# Binder substitutions against a YchJ-like middle NTF2-like domain-containing protein

The target is a YchJ-like middle NTF2-like domain-containing protein from Cyanobacteriota.

Target sequence: MPGGFANATASDQQPCPCGGGCYGRCCAPMHRGERQALTAEQLMRSRYSAFVRGEVDYLLATHPEPGLGVVRRRRELQRSCRQLRWLGLTIREVRAGGPQDLEGIVRFEARHQGGVLRETSLFQRRDGRSDGAWLYIRALEEPFE

Starting binder, the first template: SELEFILELIRSDDFGRMSAFDILALINPVRSSLNKDPFDDFVYDRRQLRKELRKLMREYKSR

Predicted starting complex, target first:
């Protein structure tokens, strides 16, 4: 396996970028389509790891954007993953978003070389079904109380 | 052009759905196209990033 000088490849034995243990037992199964995220927090962590690793198809699949061409969206995500060097993720707050919930909210901080990115993110089940895949929907403009 | 695409994106409903990750990824390429140093704000949220991108694109239009 290539060493860690490229963003595109990491072994299952390496630490998961999201901080949840080794990659192979944390985010890799979701990136490979072997499992769906069970909670909104798990989806958030897997999307963060996808940005770090350049898992562009996963990012497209978990954030549907009707109206933008897939080819252009893919190109932008590929560029984004190459240009940003992420240093860590901190989950600040989780509201709902458990295995039985239809909606969840995750507030996080993602560190990169240029600073710290903050977002409060809304996640929902596909089609509003309890067995639907978790999806990132949008950022919320204000934190919840 | 790349900047013209970003102008169309900012005007679209899709811009309201973009994550902070997505918006941040556009900032430095746009700044580079305008011969500016990389964006280096210490802490920022989605609102600040949207405001910065809109400011940059207004500057682009004025040139």

Structures and binding outcomes alike are computed here: the outcomes are estimates drawn from modelled interfaces, and none has been measured.

## Round 1: Glu2Lys, Asp22Tyr and Leu24Phe

Round 1 combines Glu2Lys in binder helix 1 with Asp22Tyr and Leu24Phe in helix 3. Predicted affinity decreases, and the template stays as it was. In the template, Glu2 forms salt bridges with target Arg72 and Arg79, Asp22 forms one with target Arg73, and Leu24 packs against target Leu84, Trp86, His112 and Leu117. The variant's modelled pose is too uncertain to show what replaces them. Losing two negative charges near target arginines may contribute, but the three effects cannot be separated.

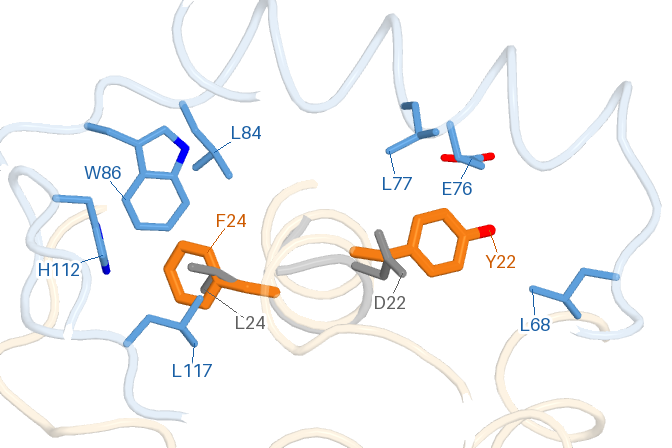
Close-up of Leu24Phe and Asp22Tyr, with the earlier side chains in gray, the new ones in orange and target residues, including Leu84, Trp86, His112 and Leu117, in blue. Only one of the repeated predictions is pictured each time, with dashes for its possible hydrogen bonds; a bond that most other predictions lack is treated as absent in the text.

## Round 2: Tyr44Thr

The substitution is Tyr44Thr, in the loop before helix 4. Predicted affinity is essentially unchanged, so the template is kept. Tyr44 hydrogen-bonds to target His112 and packs on His112, Val116 and Leu117, while its backbone pairs with the backbones of target Val116 and Arg118. Thr44 loses the side-chain contacts but keeps both backbone links. Those surviving links may be why the smaller residue is tolerated.

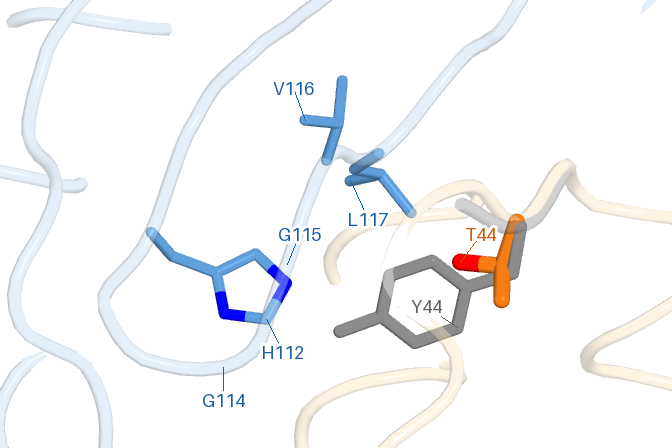
Close-up of Tyr44Thr beside target His112, Gly114, Gly115, Val116 and Leu117.

## Round 3: Leu24Met and Asp41Met

Leu24Met in helix 3 is paired with Asp41Met in the loop that follows. The pair is a poorer predicted binder than the template, which is retained. Leu24 sits among target Leu84, Trp86, His112 and Leu117; Asp41 only grazes target Gly114 and Gly115. No dependable placement emerges for either methionine, so the contacts do not explain the drop or assign it to one position.

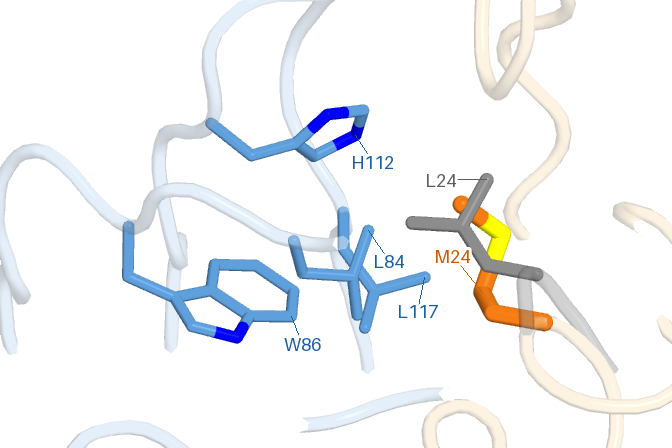
Close-up of Leu24Met with target Leu84, Trp86, His112 and Leu117.

## Round 4: Leu9Gln, Asp14Tyr and Phe21Leu

This round joins Leu9Gln in helix 1, Asp14Tyr in helix 2 and Phe21Leu in helix 3. The set is predicted to diminish binding strongly, and the template is unchanged. Leu9 and Asp14 both pack on target Leu68. Phe21 has wider contacts, touching target Met44, Tyr48, Phe51, Trp86, Phe108, Ala110 and Leu117. The variant's interface is not modelled with confidence. Replacing a large aromatic side chain with a smaller one in this mostly nonpolar setting is a plausible cause, though the other two substitutions may share it.

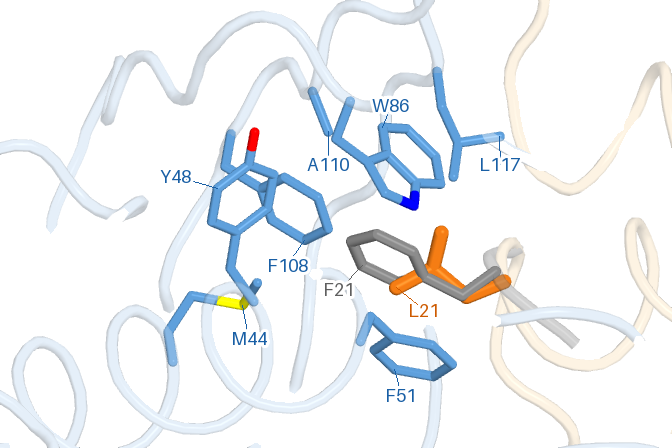
Close-up of Phe21Leu among target Met44, Tyr48, Phe51, Trp86, Phe108, Ala110 and Leu117.

## Round 5: Leu24Glu and Phe42Val

Leu24Glu in helix 3 is tested with Phe42Val in the loop. Predicted affinity holds level, and the template remains in place. Glu24 gives up Leu24's packing on target Leu84, Trp86 and Leu117 but still touches His112 and gains a hydrogen bond to it. Phe42 makes only light contact with target Gly115 and Val116, whereas Val42 forms a backbone-to-backbone hydrogen bond with Val116. The new polar contacts may offset the lost nonpolar ones.

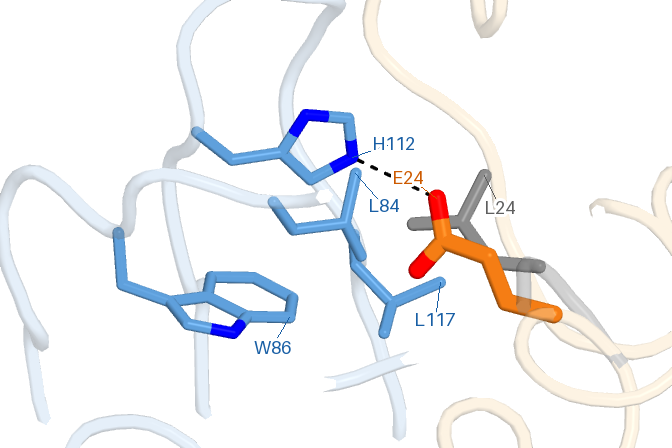
Close-up of Leu24Glu with target Leu84, Trp86, His112 and Leu117.

## Round 6: Phe5Met, Phe21Leu and Val43Leu

The substitutions are Phe5Met in helix 1, Phe21Leu in helix 3 and Val43Leu in the loop. Together they make a much poorer predicted binder, and the template carries on unaltered. Phe5 packs on target Arg72 and Glu76, Val43 on target Arg118, and Phe21 on the same broad group of target residues as in round 4. Again the variant has no reliable modelled interface. Two aromatic side chains are lost at once, which may matter, but neither loss is isolated.

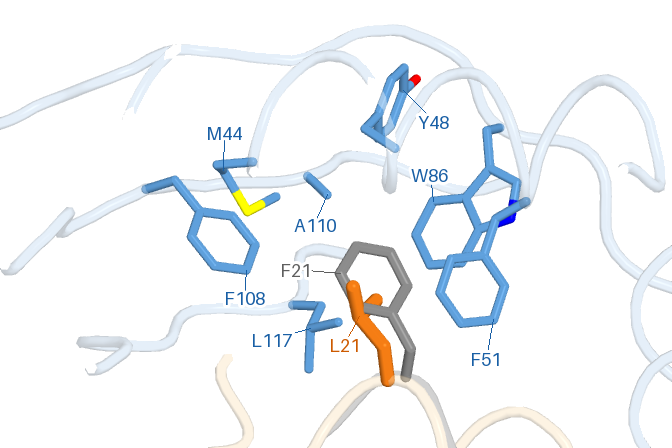
Close-up of Phe21Leu among target Met44, Tyr48, Phe51, Trp86, Phe108, Ala110 and Leu117.

## Round 7: Pro29Gln and Asp45Gln

Pro29Gln in helix 3 is combined with Asp45Gln in the loop leading to helix 4. Predicted affinity decreases sharply, leaving the template in force. Pro29 packs on target Gln83 and Asp45 on target Arg118; the modelling does not settle where either glutamine goes. Gln45 is neutral, so losing a negative charge beside Arg118 is one possible reason. This pair alone cannot exclude a contribution from position 29.

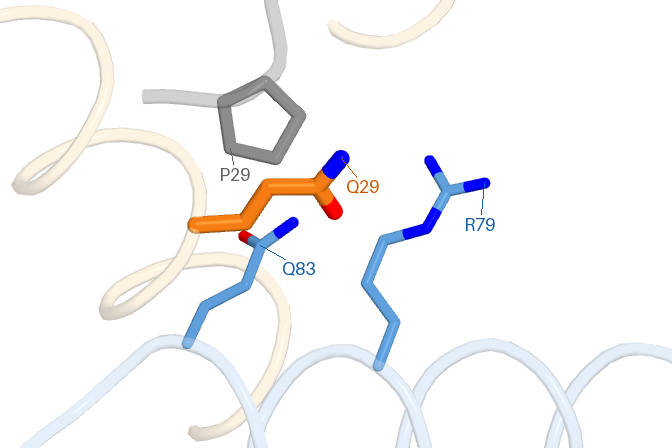
Close-up of Pro29Gln, with the variant laid onto the earlier design's pose, near target Arg79 and Gln83.

## Round 8: Leu9Tyr, Asp41Ser and Arg47Thr

Leu9Tyr in helix 1, Asp41Ser in the loop and Arg47Thr in helix 4 are introduced together. The result is neither a better nor a poorer predicted binder, so the template stays. Tyr9 still packs on target Leu68, and Ser41 still only brushes target Gly114 and Gly115. Thr47 hydrogen-bonds to target Glu141, which Arg47 scarcely contacts. Elsewhere, binder Asp22 gains a hydrogen bond to target His63. Tyrosine's large aromatic side chain plausibly substitutes for leucine beside Leu68.

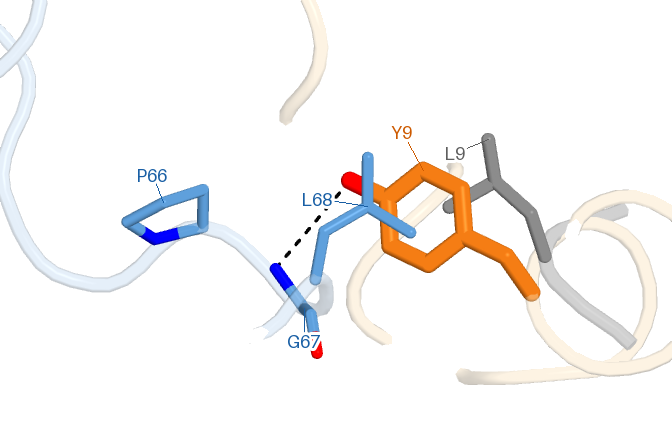
Close-up of Leu9Tyr with target Pro66, Gly67 and Leu68.

## Round 9: Phe5Tyr

Here the substitution is Phe5Tyr in helix 1. It leaves predicted affinity about where it was, and the template is not replaced. Tyr5 keeps the packing of Phe5 on target Arg72 and Glu76 and adds a hydrogen bond to Glu76. Binder Leu24 meanwhile loses its contact with target Leu117. The similar aromatic side chains probably account for the preserved packing; the extra polar contact brings no clear predicted gain by itself.

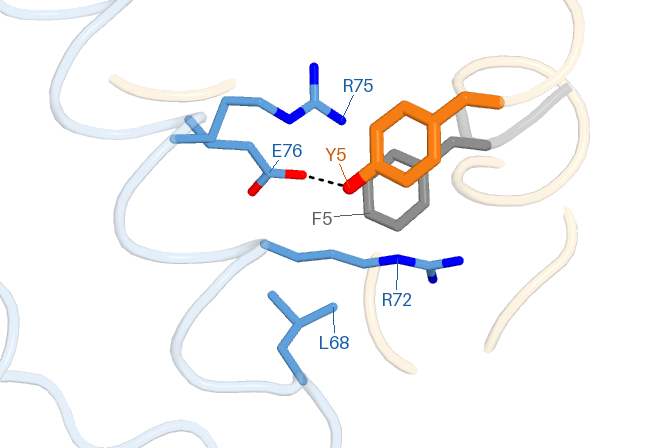
Close-up of Phe5Tyr with target Leu68, Arg72, Arg75 and Glu76.

## Round 10: Asp40Glu

Asp40Glu changes one acidic loop residue to another. It is a better predicted binder and becomes the new template. Both side chains only skim target Gly114, and the one other recorded change is a loss: binder Leu24 no longer packs on target Leu117. Charge is conserved and the side chain is slightly longer, but the contacts do not explain the improvement.

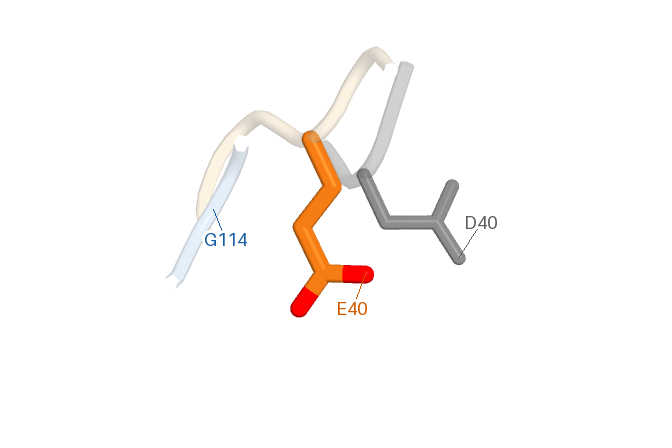
Close-up of Asp40Glu beside target Gly114.

## Round 11: Tyr44Thr

Tyr44Thr returns, now on the template carrying Glu40. This time predicted affinity decreases, and the Glu40 template is retained. Tyr44 hydrogen-bonds to target His112 and packs on His112, Gly115, Val116 and Leu117. Thr44 keeps the backbone links to target Val116 and Arg118, but its packing is reduced to Leu117. Loss of the aromatic contacts and the hydrogen bond may contribute, although a similar loss is neutral in round 2; the effect appears to depend on the surrounding design.

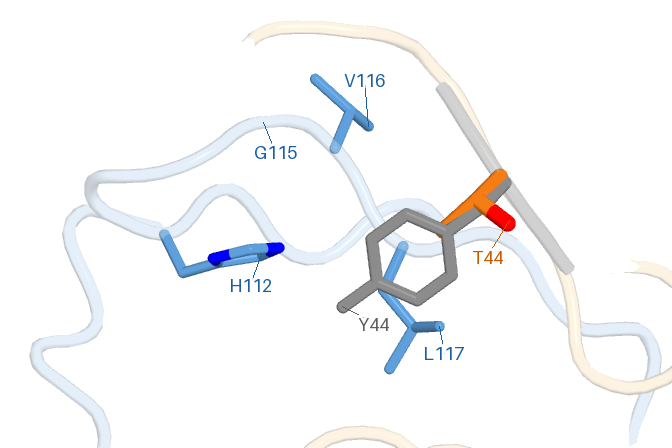
Close-up of Tyr44Thr with target His112, Gly115, Val116 and Leu117.

## Round 12: Asp45Val

Asp45Val is made alone in the loop before helix 4. It is predicted to diminish binding by a large margin, so Asp45 stays in the template. The contacts it replaces look modest: Asp45 lightly touches target Leu117 and Arg118. The valine variant yields no trustworthy arrangement at the interface. Like Gln45 in round 7, Val45 lacks the negative charge that could favor a place near Arg118, an inference consistent with both results.

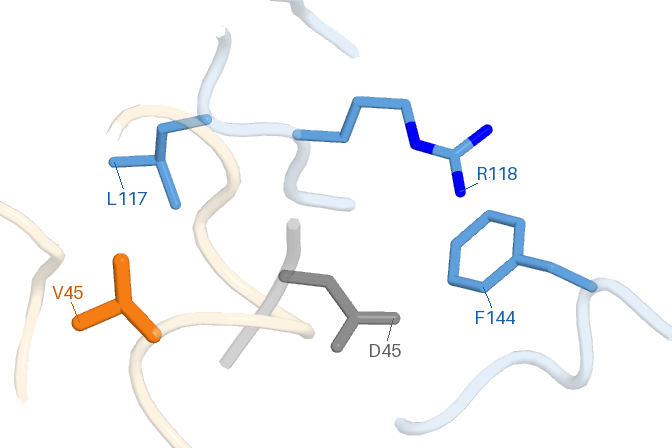
Close-up of Asp45Val, with the variant laid onto the earlier design's pose, near target Leu117, Arg118 and Phe144.

## Round 13: Glu2Leu, Ser19Ala and Tyr44Asn

Glu2Leu in helix 1, Ser19Ala in the loop before helix 3 and Tyr44Asn in the later loop form this set. Predicted affinity falls steeply, and the template does not change. Glu2 has salt bridges with target Arg72 and Arg79 but also lies near the like-charged Glu76. Ser19 packs on target Tyr136, and Tyr44 contacts His112 through Leu117 as in round 11. None of the replacements has a confidently modelled position. Leucine cannot supply Glu2's charge, a possible factor, but the set does not isolate it.

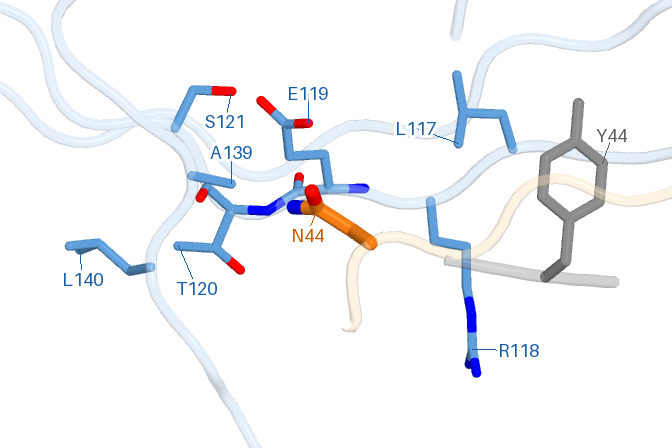
Close-up of Tyr44Asn, with the variant laid onto the earlier design's pose, near target Leu117, Arg118, Glu119, Thr120, Ser121, Ala139 and Leu140.

## Round 14: Asp41Phe, Tyr44Trp and Arg46Lys

Two loop substitutions, Asp41Phe and Tyr44Trp, accompany Arg46Lys in helix 4. The combination is a poorer predicted binder, so the template persists. Asp41's backbone hydrogen bond with the backbone of target Gly114 gives way to light contact by Phe41. Trp44 keeps the backbone links to Val116 and Arg118 but loses Tyr44's packing and its hydrogen bond to His112. Lys46 still packs on target Ala139 without Arg46's salt bridge to Glu141. Binder Leu24 gains contact with His112. The lost polar contacts may outweigh that gain.

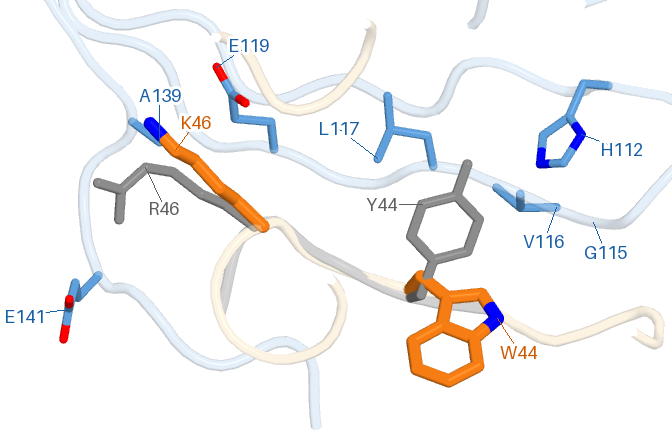
Close-up of Tyr44Trp and Arg46Lys with target His112, Gly115, Val116, Leu117, Glu119, Ala139 and Glu141.

## Round 15: Asp14Ala, Ala25Gly and Phe42His

The round brings together Asp14Ala in helix 2, Ala25Gly in helix 3 and Phe42His in the loop. Predicted affinity shows no real change, and the template is kept. Asp14's side chain hydrogen-bonds to the backbone of target Gly67; Ala14 instead packs on Leu68. Gly25 retains only slight contact with target Ser80. His42 keeps the backbone link to Val116 and adds one to Gly114. Elsewhere, binder Leu24 and Leu49 gain contacts with His112 and Leu117 respectively, while Tyr44 loses its hydrogen bond to His112. Gains and losses may roughly cancel.

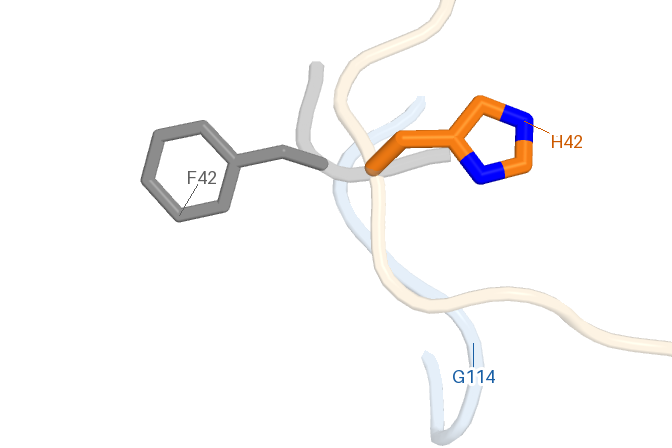
Close-up of Phe42His beside target Gly114.

## Round 16: Glu2Thr, Phe5Tyr and Ala25Asn

Glu2Thr and Phe5Tyr in helix 1 are joined by Ala25Asn in helix 3. Predicted affinity increases greatly, and all three substitutions pass into the new template. Thr2 replaces Glu2's salt bridges with hydrogen bonds to target Glu76 and Arg79. Tyr5 keeps contact with Leu68 and Arg72 and adds packing on Glu76, while Asn25 packs on Ser80. Binder Glu8 gains a salt bridge with Arg72, though Asp22 loses its own with Arg73. Removing Glu2's negative charge from beside Glu76 may help, but credit belongs to the set.

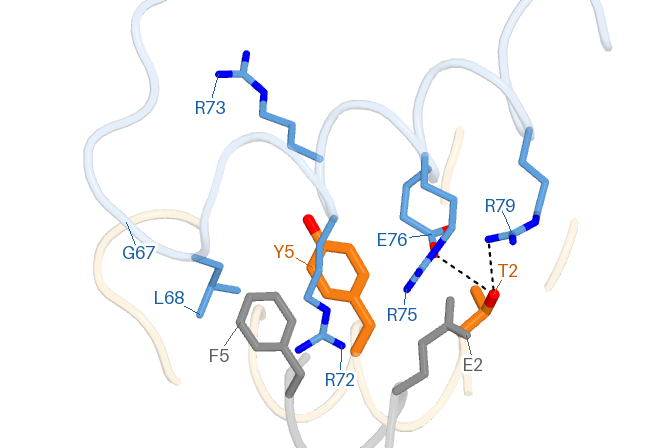
Close-up of Phe5Tyr and Glu2Thr with target Gly67, Leu68, Arg72, Arg73, Arg75, Glu76 and Arg79.

## Round 17: Asp14Ala and Arg46Pro

Asp14Ala in helix 2 is paired with Arg46Pro in helix 4. The pair is predicted to boost binding, and both substitutions enter the template. Asp14 packs on target Pro66 and Gly67 and hydrogen-bonds through its side chain to the backbone of Leu68, but it sits near the like-charged Glu65. Ala14 packs on Glu65 without that charge. Pro46 packs on target Glu119 and Ala139, where Arg46 has only slight contact with Arg118 and Ala139. Binder Arg17 also gains a salt bridge with Glu65 and packing on Arg138, and Met18 reaches His63. Relief of repulsion at Glu65 is a plausible contribution, not an isolated one.

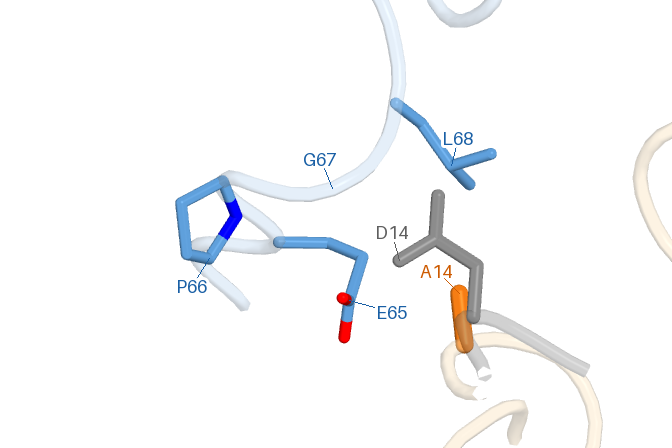
Close-up of Asp14Ala with target Glu65, Pro66, Gly67 and Leu68.

## Round 18: Tyr44Thr

Tyr44Thr is tried once more, on the updated template. Predicted affinity barely differs, and Tyr44 remains. Thr44 loses the hydrogen bond to target His112 and the packing on Gly115, Val116 and Leu117, yet preserves the backbone links to Val116 and Arg118. Binder Leu24 now packs on Leu117, which may partly compensate.

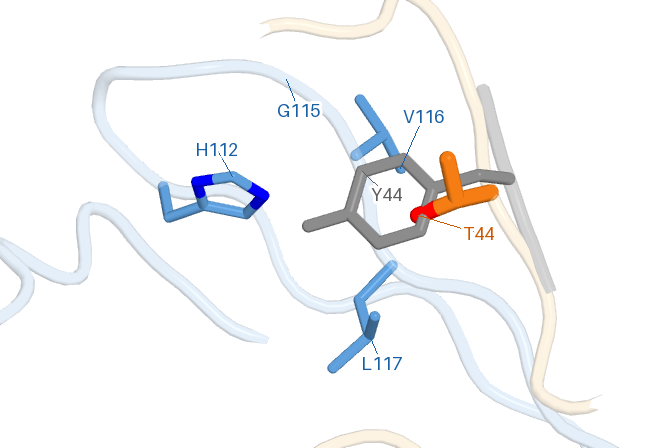
Close-up of Tyr44Thr with target His112, Gly115, Val116 and Leu117.

## Round 19: Asn25Gly, Tyr44Thr and Ser62Ala

Asn25Gly in helix 3, Tyr44Thr in the loop and Ser62Ala in helix 4 are made together. The set matches the template in predicted affinity and is not carried forward. Gly25 only grazes target Ser80 and Leu84, where Asn25 packs on Ser80. Thr44 shows the same losses and surviving backbone links as in round 18, and Leu24 again gains Leu117. Position 62 has no steady target contact in either form. Met18 loses contact with His63 and Glu65, without a clear predicted penalty.

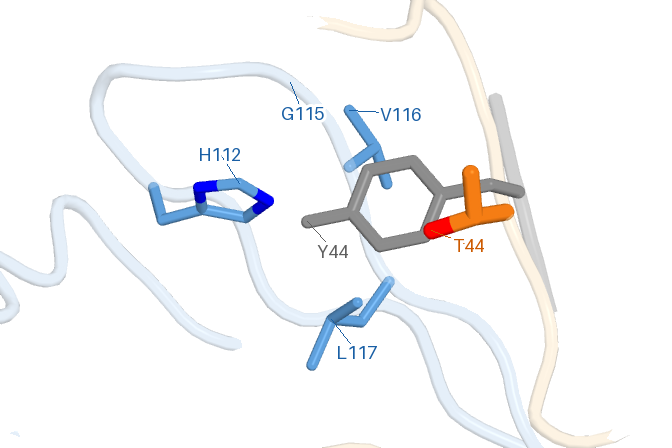
Close-up of Tyr44Thr with target His112, Gly115, Val116 and Leu117.

## The final design

The best predicted binder is the template from round 17. It carries Glu2Thr, Phe5Tyr, Asp14Ala, Ala25Asn, Asp40Glu and Arg46Pro, and its predicted affinity is far above that of the starting design.

Final binder sequence: STLEYILELIRSDAFGRMSAFDILNLINPVRSSLNKDPFEDFVYDPRQLRKELRKLMREYKSR

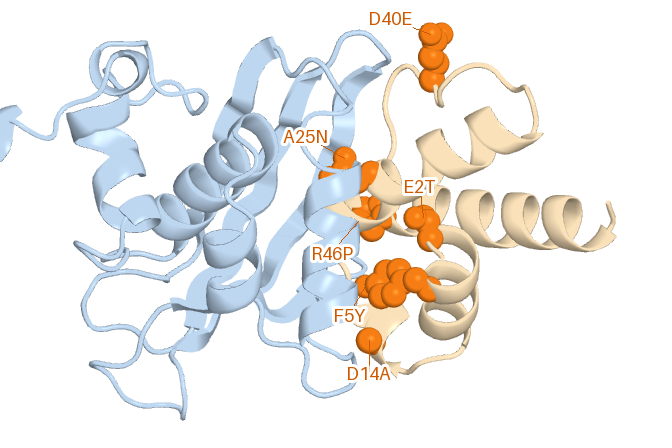
The whole final complex, with the target in pale blue, the binder in pale orange and the side chains that differ from the start shown as orange spheres.

## What this target wants from a binder

At the center of the modelled interface, the predictions favor a large aromatic residue at binder position 21, facing target Met44, Tyr48, Phe51, Trp86, Phe108 and Ala110. Both sets containing Phe21Leu fare far worse, though neither isolates it. Leu24 suits nearby Leu84 and Trp86, but a nonpolar side chain is not strictly required: Glu24 is tolerated alongside Val42.

In the loop, the clearest single-residue warning is to keep Asp45, near target Arg118. Position 44 benefits from backbone pairing with Val116 and Arg118; tyrosine adds contacts with His112 and its neighbors, while threonine is neutral or worse depending on the template. Glu40 is favored over Asp40 for reasons the contacts leave open.

Along helix 1, the predictions favor an aromatic residue at position 5 and a small polar one at position 2, where threonine meets both Glu76 and Arg79. Phe5Tyr alone is neutral, so the large gain belongs to its combination with Thr2 and Asn25. Glu8 complements Arg72, and position 9 accepts leucine or tyrosine against Leu68.

Near target Glu65, the predictions favor avoiding another negative charge: Ala14 and the positively charged Arg17 fit the final model. Pro46 packs on Glu119 and Ala139, while Arg47 and Arg50 form salt bridges with Glu141. The benefits of Ala14 and Pro46 remain shared, since the improving round introduces them together.